# Side-chain changes in a minibinder against a multi-sensor hybrid histidine kinase

The target is a multi-sensor hybrid histidine kinase from Pseudomonadota, possibly a single domain of it. Its site is a helical surface where a hydrophobic patch lies among acidic and polar residues.

Target sequence: MSDADLNLLPLIDDEVIVELRDVMEDGFAELINIFLQDLPVQIEQLQGAIAQGNADDLYRVAHKLKSGCGSIGAPRLTELVRRLEQAGRQKTLEGAVELLRQAETVAGETVAGLQAQLN

Starting binder, 77 residues: MSEEEEKKELRRRRYRIILEAVFELGKENPGLSRKQAYRLILRALDAAEPIIYKDISDEEFKKIIIEKLEDLKKEEQ

Co-folded model of the target and the binder:
């Protein structure tokens, strides 16, 4: 999927949010807050892996973050993290710095979107 | 009920199975913090995605989820 196609993915998947609210009930806010607390730490770990040229760590951190992003209903961020995961798996780190910059931007927008779900 | 509505109901029912399995695991494992349990929910939902619509009973689905949760729990601890 090209960069232009990335913007066709929504920041927040409303259907996933509806499902999570229904299943989680009173726990919905805690689930969102825990994801939001973990996100900057995981992004910092991705940056560290890229800076160290550690493709295995890039893969492992991206794989876990992709899992959370998908389950919380953040498809645009999920796709960027999937690309970072693939870079780690294929040991092709040349584009990973730019992918991370894009992921950081989309993460900020995703944070705002998820915080809006709490109000 | 249309095919789309049946899929939505199946998915919703299986999400509830996953959530219940995580909370049961938390009750059985006092060393598992509340925060770790919530992280497990997100990871278990993702791990279940490839099989959420599989033509198996809810009981067999739950069995698979419990097995996945044991592995995921070890990674969280």
């Amino acid at each position: 999927m090209s960069d232009a196609d990335l913007n066709l993915l929504p920041l927040i998947d409303d259907e996933v949010i509806v499902e999570l609210r229904d299943v989680m009930e009173d726990g919905f806010a805690e689930l969102i807050n825990i994801f939001l607390q973990d996100l900057p730490v995981q992004i910092e770990q991705l940056q560290g892996a890229i800076a160290q040229g550690n493709a295995d760590d890039l893969y492992r951190v991206a794989h876990k973050l992709k899992s959370g992003c998908g389950s919380i209903g953040a498809p645009r961020l999920t796709e960027l993290v999937r690309r970072l995961e693939q870079a780690g798996r294929q040991k092709t780190l040349e584009g990973a710095v730019e992918l991370l910059r894009q992921a950081e931007t989309v993460a900020g927008e995703t944070v705002a979107g998820l915080q809006a779900q709490l109000n | 009920m249309s095919e789309e509505e049946e899929k939505k109901e199946l998915r919703r029912r299986r999400y509830r199975i996953i959530l219940e399995a995580v909370f049961e695991l938390g009750k059985e494992n006092p060393g598992l913090s509340r925060k770790q349990a919530y992280r497990l929910i997100l990871r278990a939902l993702d791990a279940a995605e490839p099989i959420i619509y599989k033509d198996i009973s809810d009981e067999e689905f739950k069995k698979i989820i419990i097995e996945k949760l044991e592995d995921l729990k070890k990674e969280e601890q």

The binder's first helix lies against target Glu19, Asp22, Val23 and Met24. Its second crosses target Met24, Leu31, Ile34 and Phe35 and reaches Lys64, Ser67 and Ser71. All structures and outcomes here come from computation, not experiment. Each candidate changes the parent sequence, the best binder so far, and is compared with it.

## 1. Isoleucine 41 to alanine

The predicted effect of isoleucine 41 to alanine on binding is strongly negative. In the binder's second helix, Ile41 rests against target Met24 and Leu31; with alanine, the model finds no reliable placement for the binder. A methyl group probably leaves too much of this hydrophobic space empty.

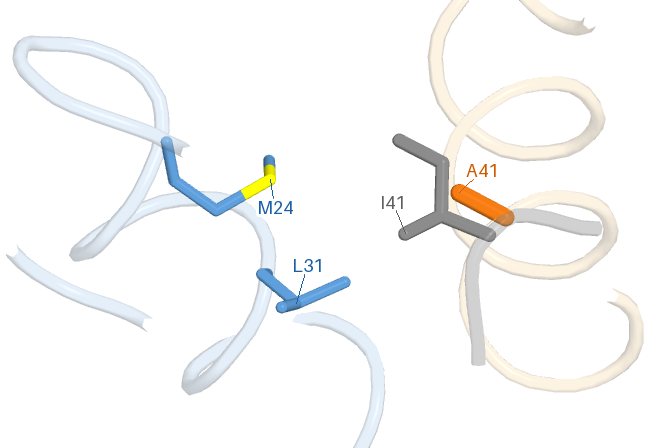
Isoleucine 41 to alanine beside target Met24 and Leu31, with the old side chain gray, the new one orange and target residues blue. Throughout, dashed lines are the polar contacts of just the one model drawn; a bond that most other predictions lack is treated as absent in the text.

## 2. Arginine 12 to glutamate, arginine 16 to alanine, isoleucine 41 to glutamine

In the variant combining arginine 12 to glutamate, arginine 16 to alanine and isoleucine 41 to glutamine, the predicted interaction is greatly weakened. Both first-helix arginines form salt bridges with target Asp22 in the parent, and the candidate has no dependable binding geometry. Glutamate could repel Asp22 and glutamine puts a polar amide at a hydrophobic position, but their effects cannot be separated.

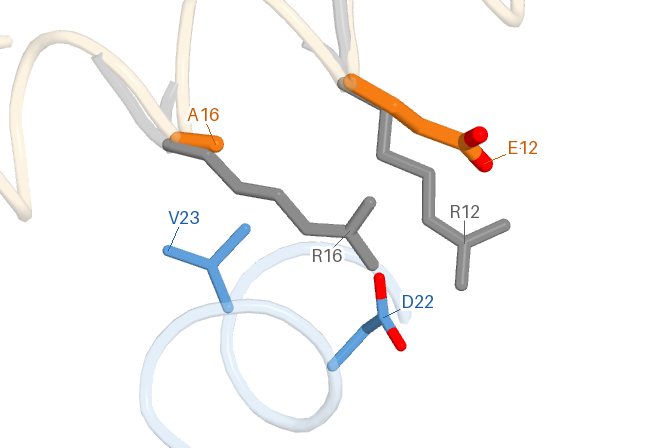
Arginine 12 to glutamate and arginine 16 to alanine, laid onto the parent's pose, near target Asp22 and Val23.

## 3. Leucine 42 to phenylalanine

The leucine 42 to phenylalanine variant shows sharply reduced predicted binding. Binder Leu42 nestles among target Leu31, Phe35, Ser71 and Ile72, with a backbone hydrogen bond to Ser71. The candidate cannot be docked with confidence, which suggests that a rigid ring does not fit this pocket.

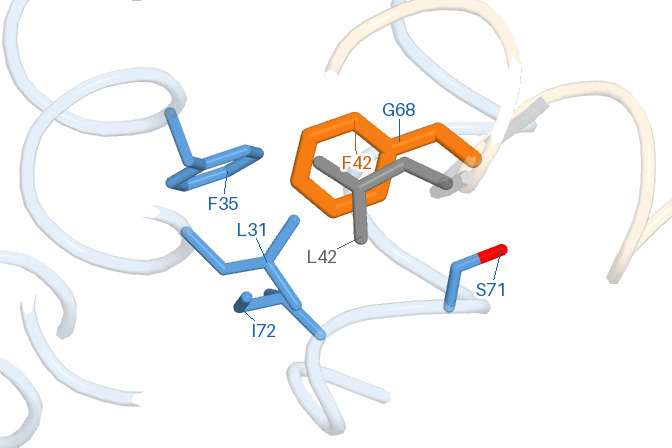
Leucine 42 to phenylalanine among target Leu31, Phe35, Gly68, Ser71 and Ile72.

## 4. Tyrosine 38 to alanine

The computed effect of tyrosine 38 to alanine on binding is strongly negative. Binder Tyr38 covers target Met24, Gly27, Glu30, Leu31 and Ile34, whereas alanine reaches only Ile34. Binder Arg16 also loses touch with target Val23. The broad ring likely buries surface that a small side chain leaves exposed.

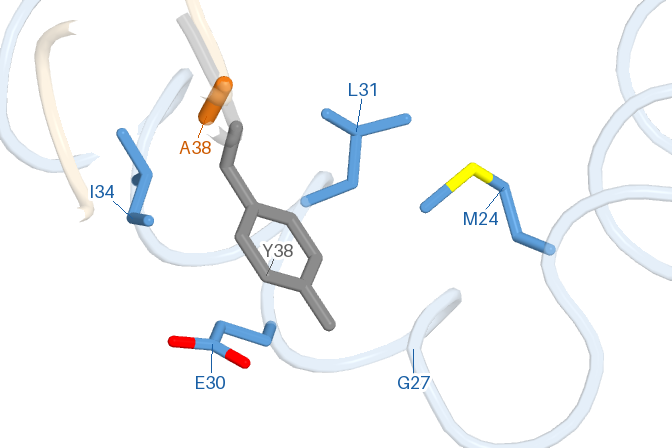
Tyrosine 38 to alanine against target Met24, Gly27, Glu30, Leu31 and Ile34.

## 5. Arginine 12 to leucine, arginine 43 to tyrosine

In the arginine 12 to leucine and arginine 43 to tyrosine variant, the predicted interaction is strengthened. Binder Leu12 trades the salt bridge with target Asp22 for packing against Glu19 and Asp22. Binder Tyr43 keeps the contact with target Lys64 without placing a second positive charge beside it. Relief of that repulsion is a plausible explanation, though neither change is tested alone. Both enter the parent sequence.

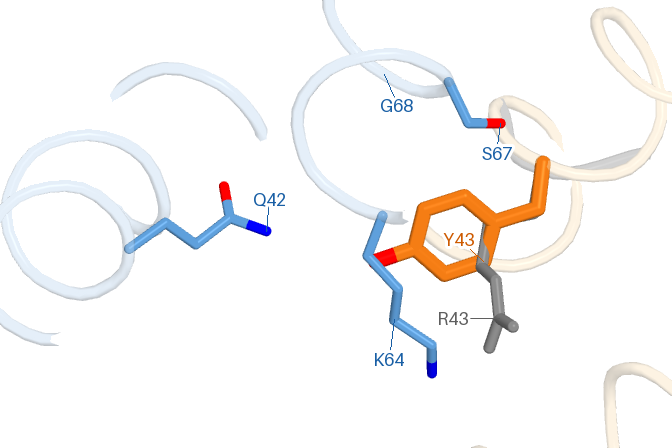
Arginine 43 to tyrosine near target Gln42, Lys64, Ser67 and Gly68.

## 6. Leucine 42 to phenylalanine, tyrosine 43 to phenylalanine

The variant with leucine 42 and tyrosine 43 both changed to phenylalanine shows much lower predicted binding. No trustworthy complex emerges to replace the parent's contacts in the pocket and at target Lys64. Phe42 alone does the same in candidate 3, so the value of the Tyr43 hydroxyl remains unknown.

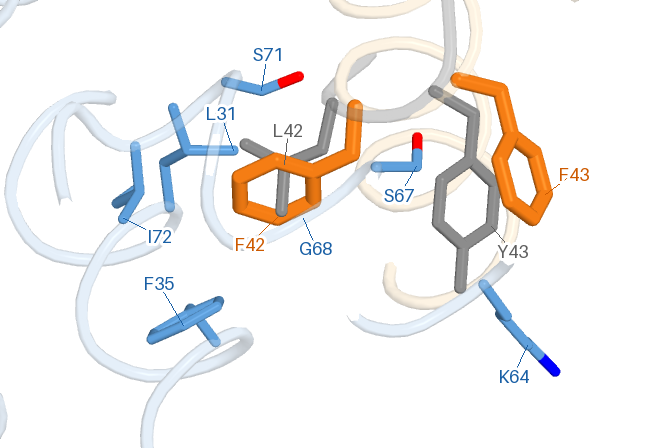
Leucine 42 and tyrosine 43 to phenylalanine near target Leu31, Phe35, Lys64 and Ser71.

## 7. Leucine 45 to proline, aspartate 46 to threonine

The predicted effect of leucine 45 to proline with aspartate 46 to threonine is strongly negative. Binder Leu45 leans on target Ser71, while proline only grazes Ser67 and Ser71. Binder Asp46 hydrogen-bonds to both serines; threonine has just a backbone bond to Ser67. Binder Leu42 also loses its packing against Ser71. Proline may distort the second helix, although threonine could contribute too.

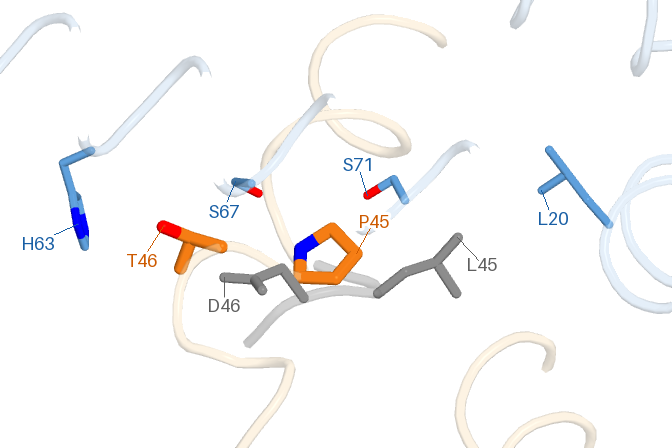
Leucine 45 to proline and aspartate 46 to threonine near target Leu20, His63, Ser67 and Ser71.

## 8. Arginine 11 to asparagine

In the arginine 11 to asparagine variant, the modelled interaction is greatly weakened. Binder Arg11 lies along target Glu19 and forms a salt bridge with it, while the shorter, neutral asparagine offers only a hydrogen bond. Binder Tyr15 gains contact with Glu19, but Leu42 loses target Phe35. Charge and reach both appear to matter at position 11.

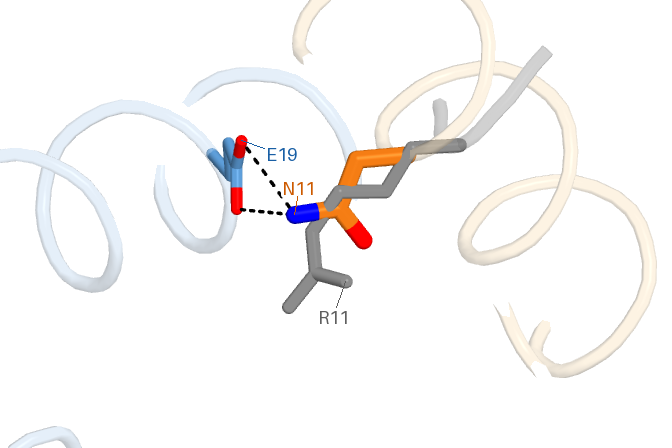
Arginine 11 to asparagine beside target Glu19.

## 9. Lysine 35 to leucine, leucine 42 to phenylalanine

The lysine 35 to leucine and leucine 42 to phenylalanine variant shows heavily reduced predicted binding. In the parent, binder Lys35 touches target Ile34, hydrogen-bonds to Gln37 and pairs with Asp38. Leucine cannot make those polar contacts, but Phe42 could by itself explain why the candidate's placement is uncertain.

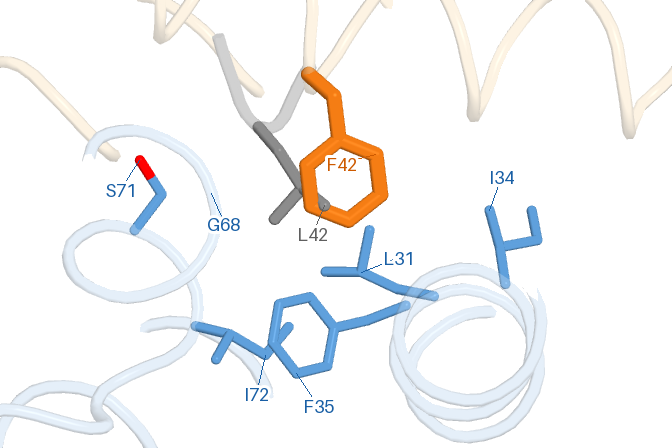
Leucine 42 to phenylalanine near target Leu31, Ile34, Phe35, Ser71 and Ile72.

## 10. Arginine 11 to histidine

The computed effect of arginine 11 to histidine on binding is strongly negative. The salt bridge with target Glu19 disappears, and histidine makes no lasting contact with the target. Like asparagine, it is shorter than arginine and mostly uncharged, which supports the same interpretation.

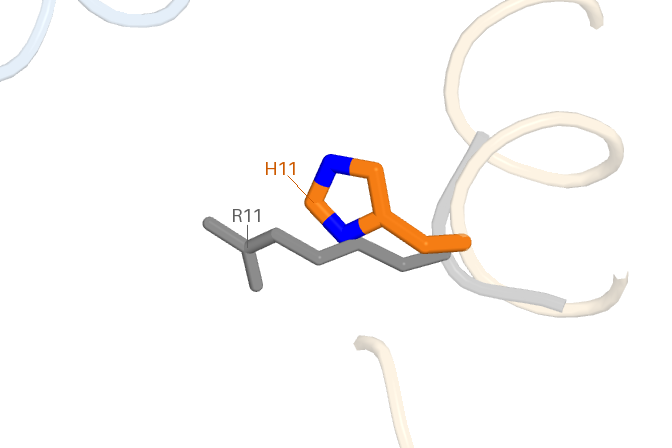
Arginine 11 to histidine, with the old binder laid onto the new pose and no target residue close enough to draw.

## 11. Isoleucine 41 to methionine, aspartate 46 to glutamate

In the isoleucine 41 to methionine and aspartate 46 to glutamate variant, the predicted interaction is severely weakened, and no convincing arrangement is found. Each change keeps the chemistry but lengthens the side chain. The fit against target Met24 and Leu31, the bonding to target Ser67 and Ser71, or both may depend on exact shape.

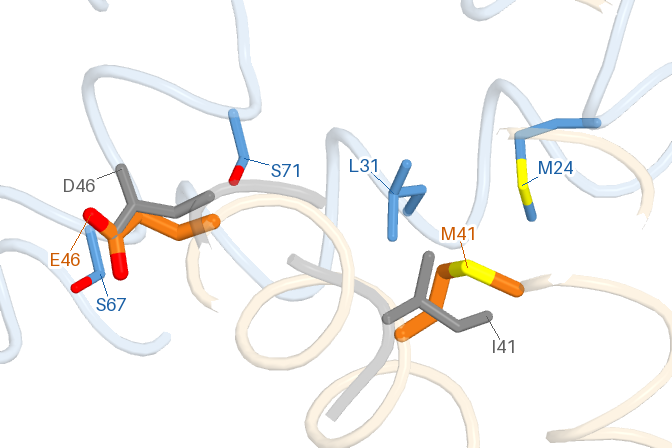
Isoleucine 41 to methionine and aspartate 46 to glutamate near target Met24, Leu31, Ser67 and Ser71.

## 12. Tyrosine 38 to phenylalanine, tyrosine 43 to tryptophan, leucine 45 to histidine

The variant with tyrosine 38 to phenylalanine, tyrosine 43 to tryptophan and leucine 45 to histidine shows far lower predicted binding. These second-helix changes remove a hydroxyl over the hydrophobic patch, add bulk at target Lys64 and add polarity at target Ser71. With the binder's position unresolved, no contacts reveal which change is responsible.

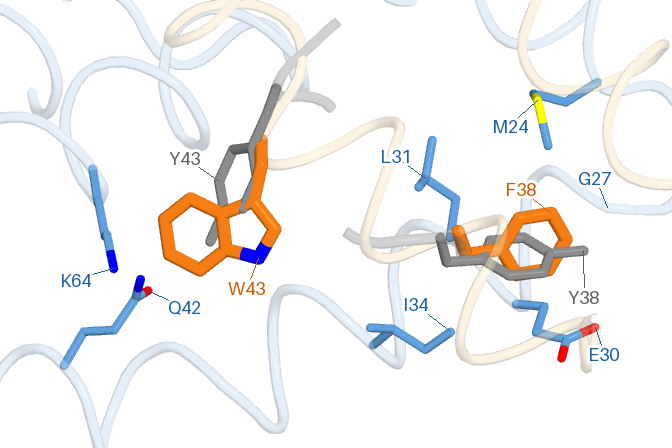
Tyrosine 38 to phenylalanine and tyrosine 43 to tryptophan near target Met24, Glu30, Leu31, Ile34 and Lys64.

## 13. Arginine 34 to glutamate, leucine 42 to proline

The predicted effect of arginine 34 to glutamate with leucine 42 to proline is strongly negative. Binder Glu34 loses arginine's salt bridge with target Glu30. Binder Pro42 touches target Ser67, Gly68 and Ser71 but no longer the pocket's hydrophobic residues. The binder shifts, breaking the bridge from its Arg11 to target Glu19. Charge reversal and a disturbed helix are both plausible causes.

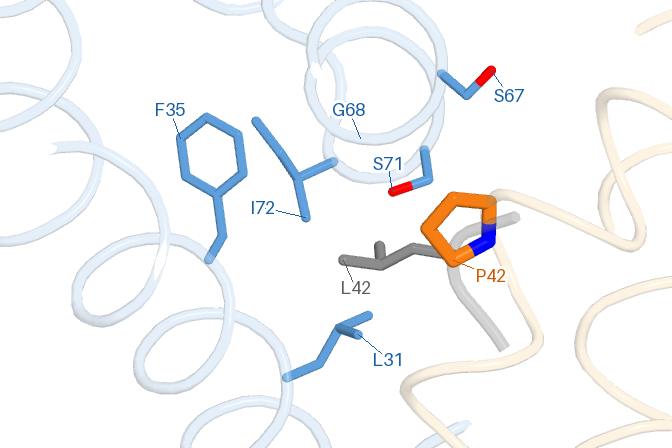
Leucine 42 to proline near target Leu31, Phe35, Ser67, Gly68, Ser71 and Ile72.

## 14. Arginine 16 to lysine

In the arginine 16 to lysine variant, the predicted interaction is strengthened. Binder Arg16 pairs with target Asp22 and lies against Val23, whereas lysine keeps the charge but only brushes Val23. These contacts do not explain the gain. Lys16 joins the parent sequence.

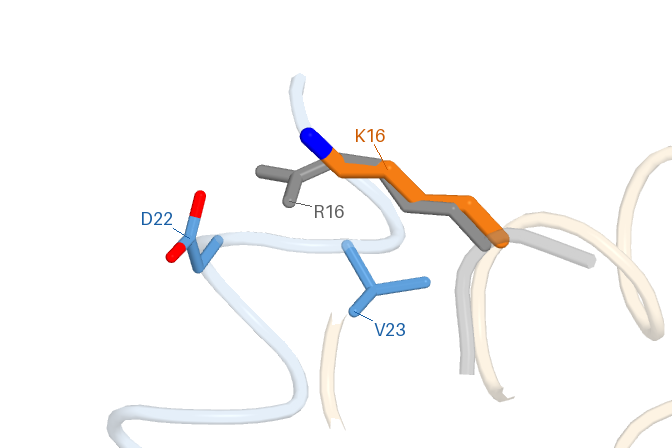
Arginine 16 to lysine beside target Asp22 and Val23.

## 15. Tyrosine 43 to threonine, aspartate 46 to leucine

The tyrosine 43 to threonine and aspartate 46 to leucine variant shows greatly reduced predicted binding. Binder Thr43 does not hold tyrosine's contact with target Lys64. Binder Leu46 still touches target Ser67 and keeps the backbone bond to Ser71, but loses the hydrogen bond to Ser67. Either loss may matter, and a new salt bridge from binder Glu76 to Lys64 does not compensate.

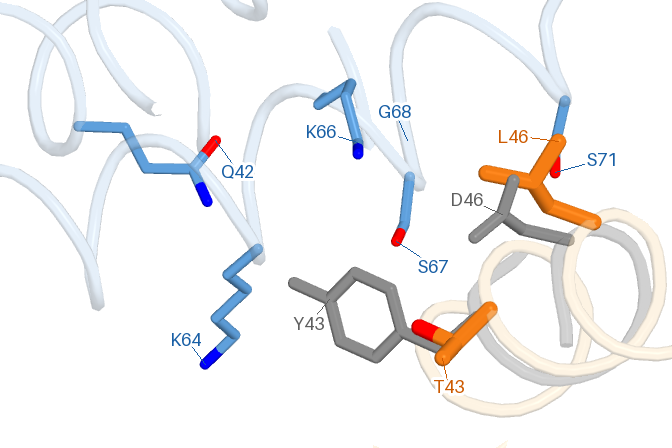
Tyrosine 43 to threonine and aspartate 46 to leucine near target Lys64, Ser67 and Ser71.

## 16. Glutamate 75 to aspartate

The computed effect of glutamate 75 to aspartate on binding is roughly neutral. In the binder's third helix, Glu75 scarcely reaches target Lys64, and aspartate forms a backbone hydrogen bond with it. The position seems peripheral, and the parent sequence stays.

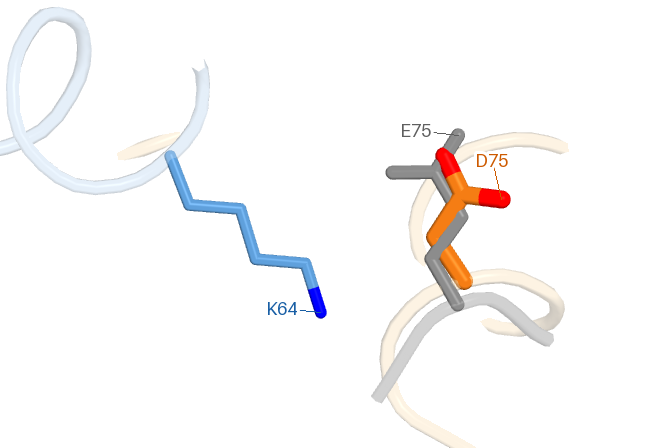
Glutamate 75 to aspartate beside target Lys64.

## 17. Tyrosine 15 to leucine, leucine 19 to valine, leucine 25 to histidine

In the variant with tyrosine 15 to leucine, leucine 19 to valine and leucine 25 to histidine, the predicted interaction is strengthened. Binder Leu15 keeps tyrosine's contact with target Val23 and adds Glu19. Binder Val19 retains target Val23 and Met24, and position 25 has no stable target contact before or after. Binder Lys16 now pairs with target Asp22. Smaller side chains may seat the first helix better, though no change is isolated. All three are carried forward.

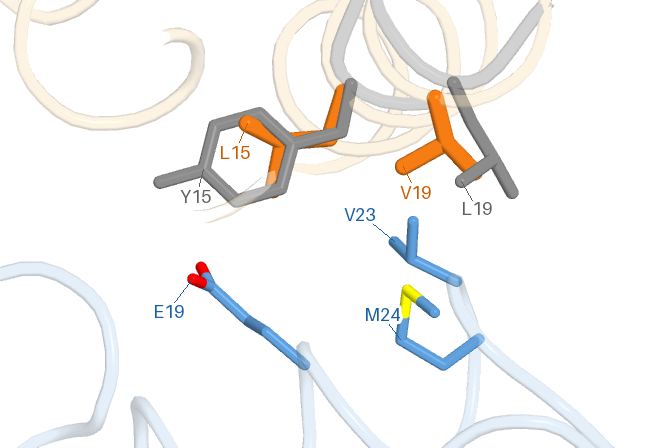
Tyrosine 15 to leucine and leucine 19 to valine against target Glu19, Val23 and Met24.

## 18. Lysine 35 to proline, glutamine 36 to aspartate

The lysine 35 to proline and glutamine 36 to aspartate variant shows essentially unchanged predicted binding. Binder Pro35 keeps target Ile34 but loses the hydrogen bond to Gln37, and neither residue at position 36 engages the target. Binder Arg34 and Arg39 gain packing against target Glu30 and Asp38, respectively. Proline is probably tolerated because it sits near the start of the helix. Neither change is kept.

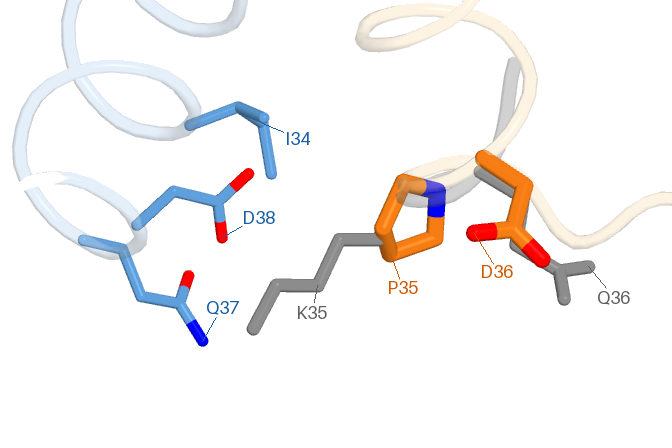
Lysine 35 to proline and glutamine 36 to aspartate near target Ile34, Gln37 and Asp38.

## 19. Arginine 34 to serine, tyrosine 38 to lysine, arginine 39 to phenylalanine

The predicted effect of arginine 34 to serine, tyrosine 38 to lysine and arginine 39 to phenylalanine together is strongly negative. The changes remove the arginines that pair with target Glu30 and Asp38 and replace the ring over the hydrophobic patch with a charged chain. Any of these could explain the absence of a credible complex.

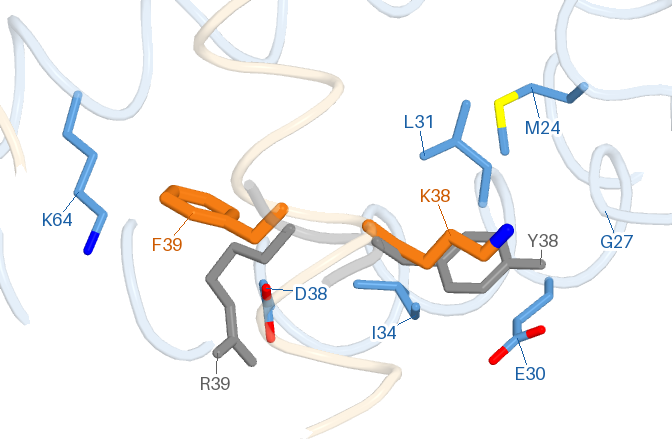
Tyrosine 38 to lysine and arginine 39 to phenylalanine near target Met24, Glu30, Leu31, Ile34 and Asp38.

## What the target asks of a binder

The best design is candidate 17, which carries Leu12, Leu15, Lys16, Val19, His25 and Tyr43. Its interface is modelled with confidence, and its predicted binding is far better than that of the starting binder.

Final sequence: MSEEEEKKELRLRRLKIIVEAVFEHGKENPGLSRKQAYRLILYALDAAEPIIYKDISDEEFKKIIIEKLEDLKKEEQ

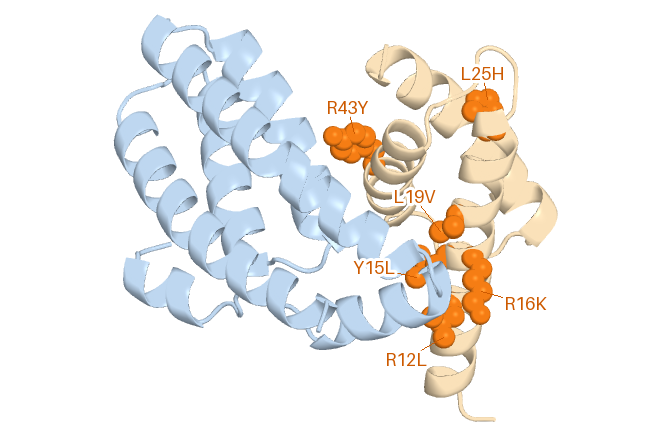
The final complex, with the target pale blue, the binder pale orange and side chains that differ from the start as orange spheres.

The predictions favor a closely fitted core on the binder's second helix: a broad Tyr38 over target Met24, Leu31 and Ile34, a branched Ile41 against Met24 and Leu31, and Leu42 between Leu31, Phe35 and Ser71. On the first helix, they favor a long, positive Arg11 at target Glu19 and lysine over arginine at position 16, near target Asp22.

Support is less direct where changes come in groups. There the predictions favor aliphatic residues at binder positions 12, 15 and 19, arginines at 34 and 39 facing target Glu30 and Asp38, an uncharged Tyr43 against target Lys64, and Asp46 bonding to target Ser67. Binder positions 35, 36 and 75 appear more permissive.

The predictions argue against alanine at binder position 38 or 41, phenylalanine at 42, and short neutral residues at 11. Proline at 42 or 45 and an acid facing target Glu30 also look best avoided, although each appears only alongside another change.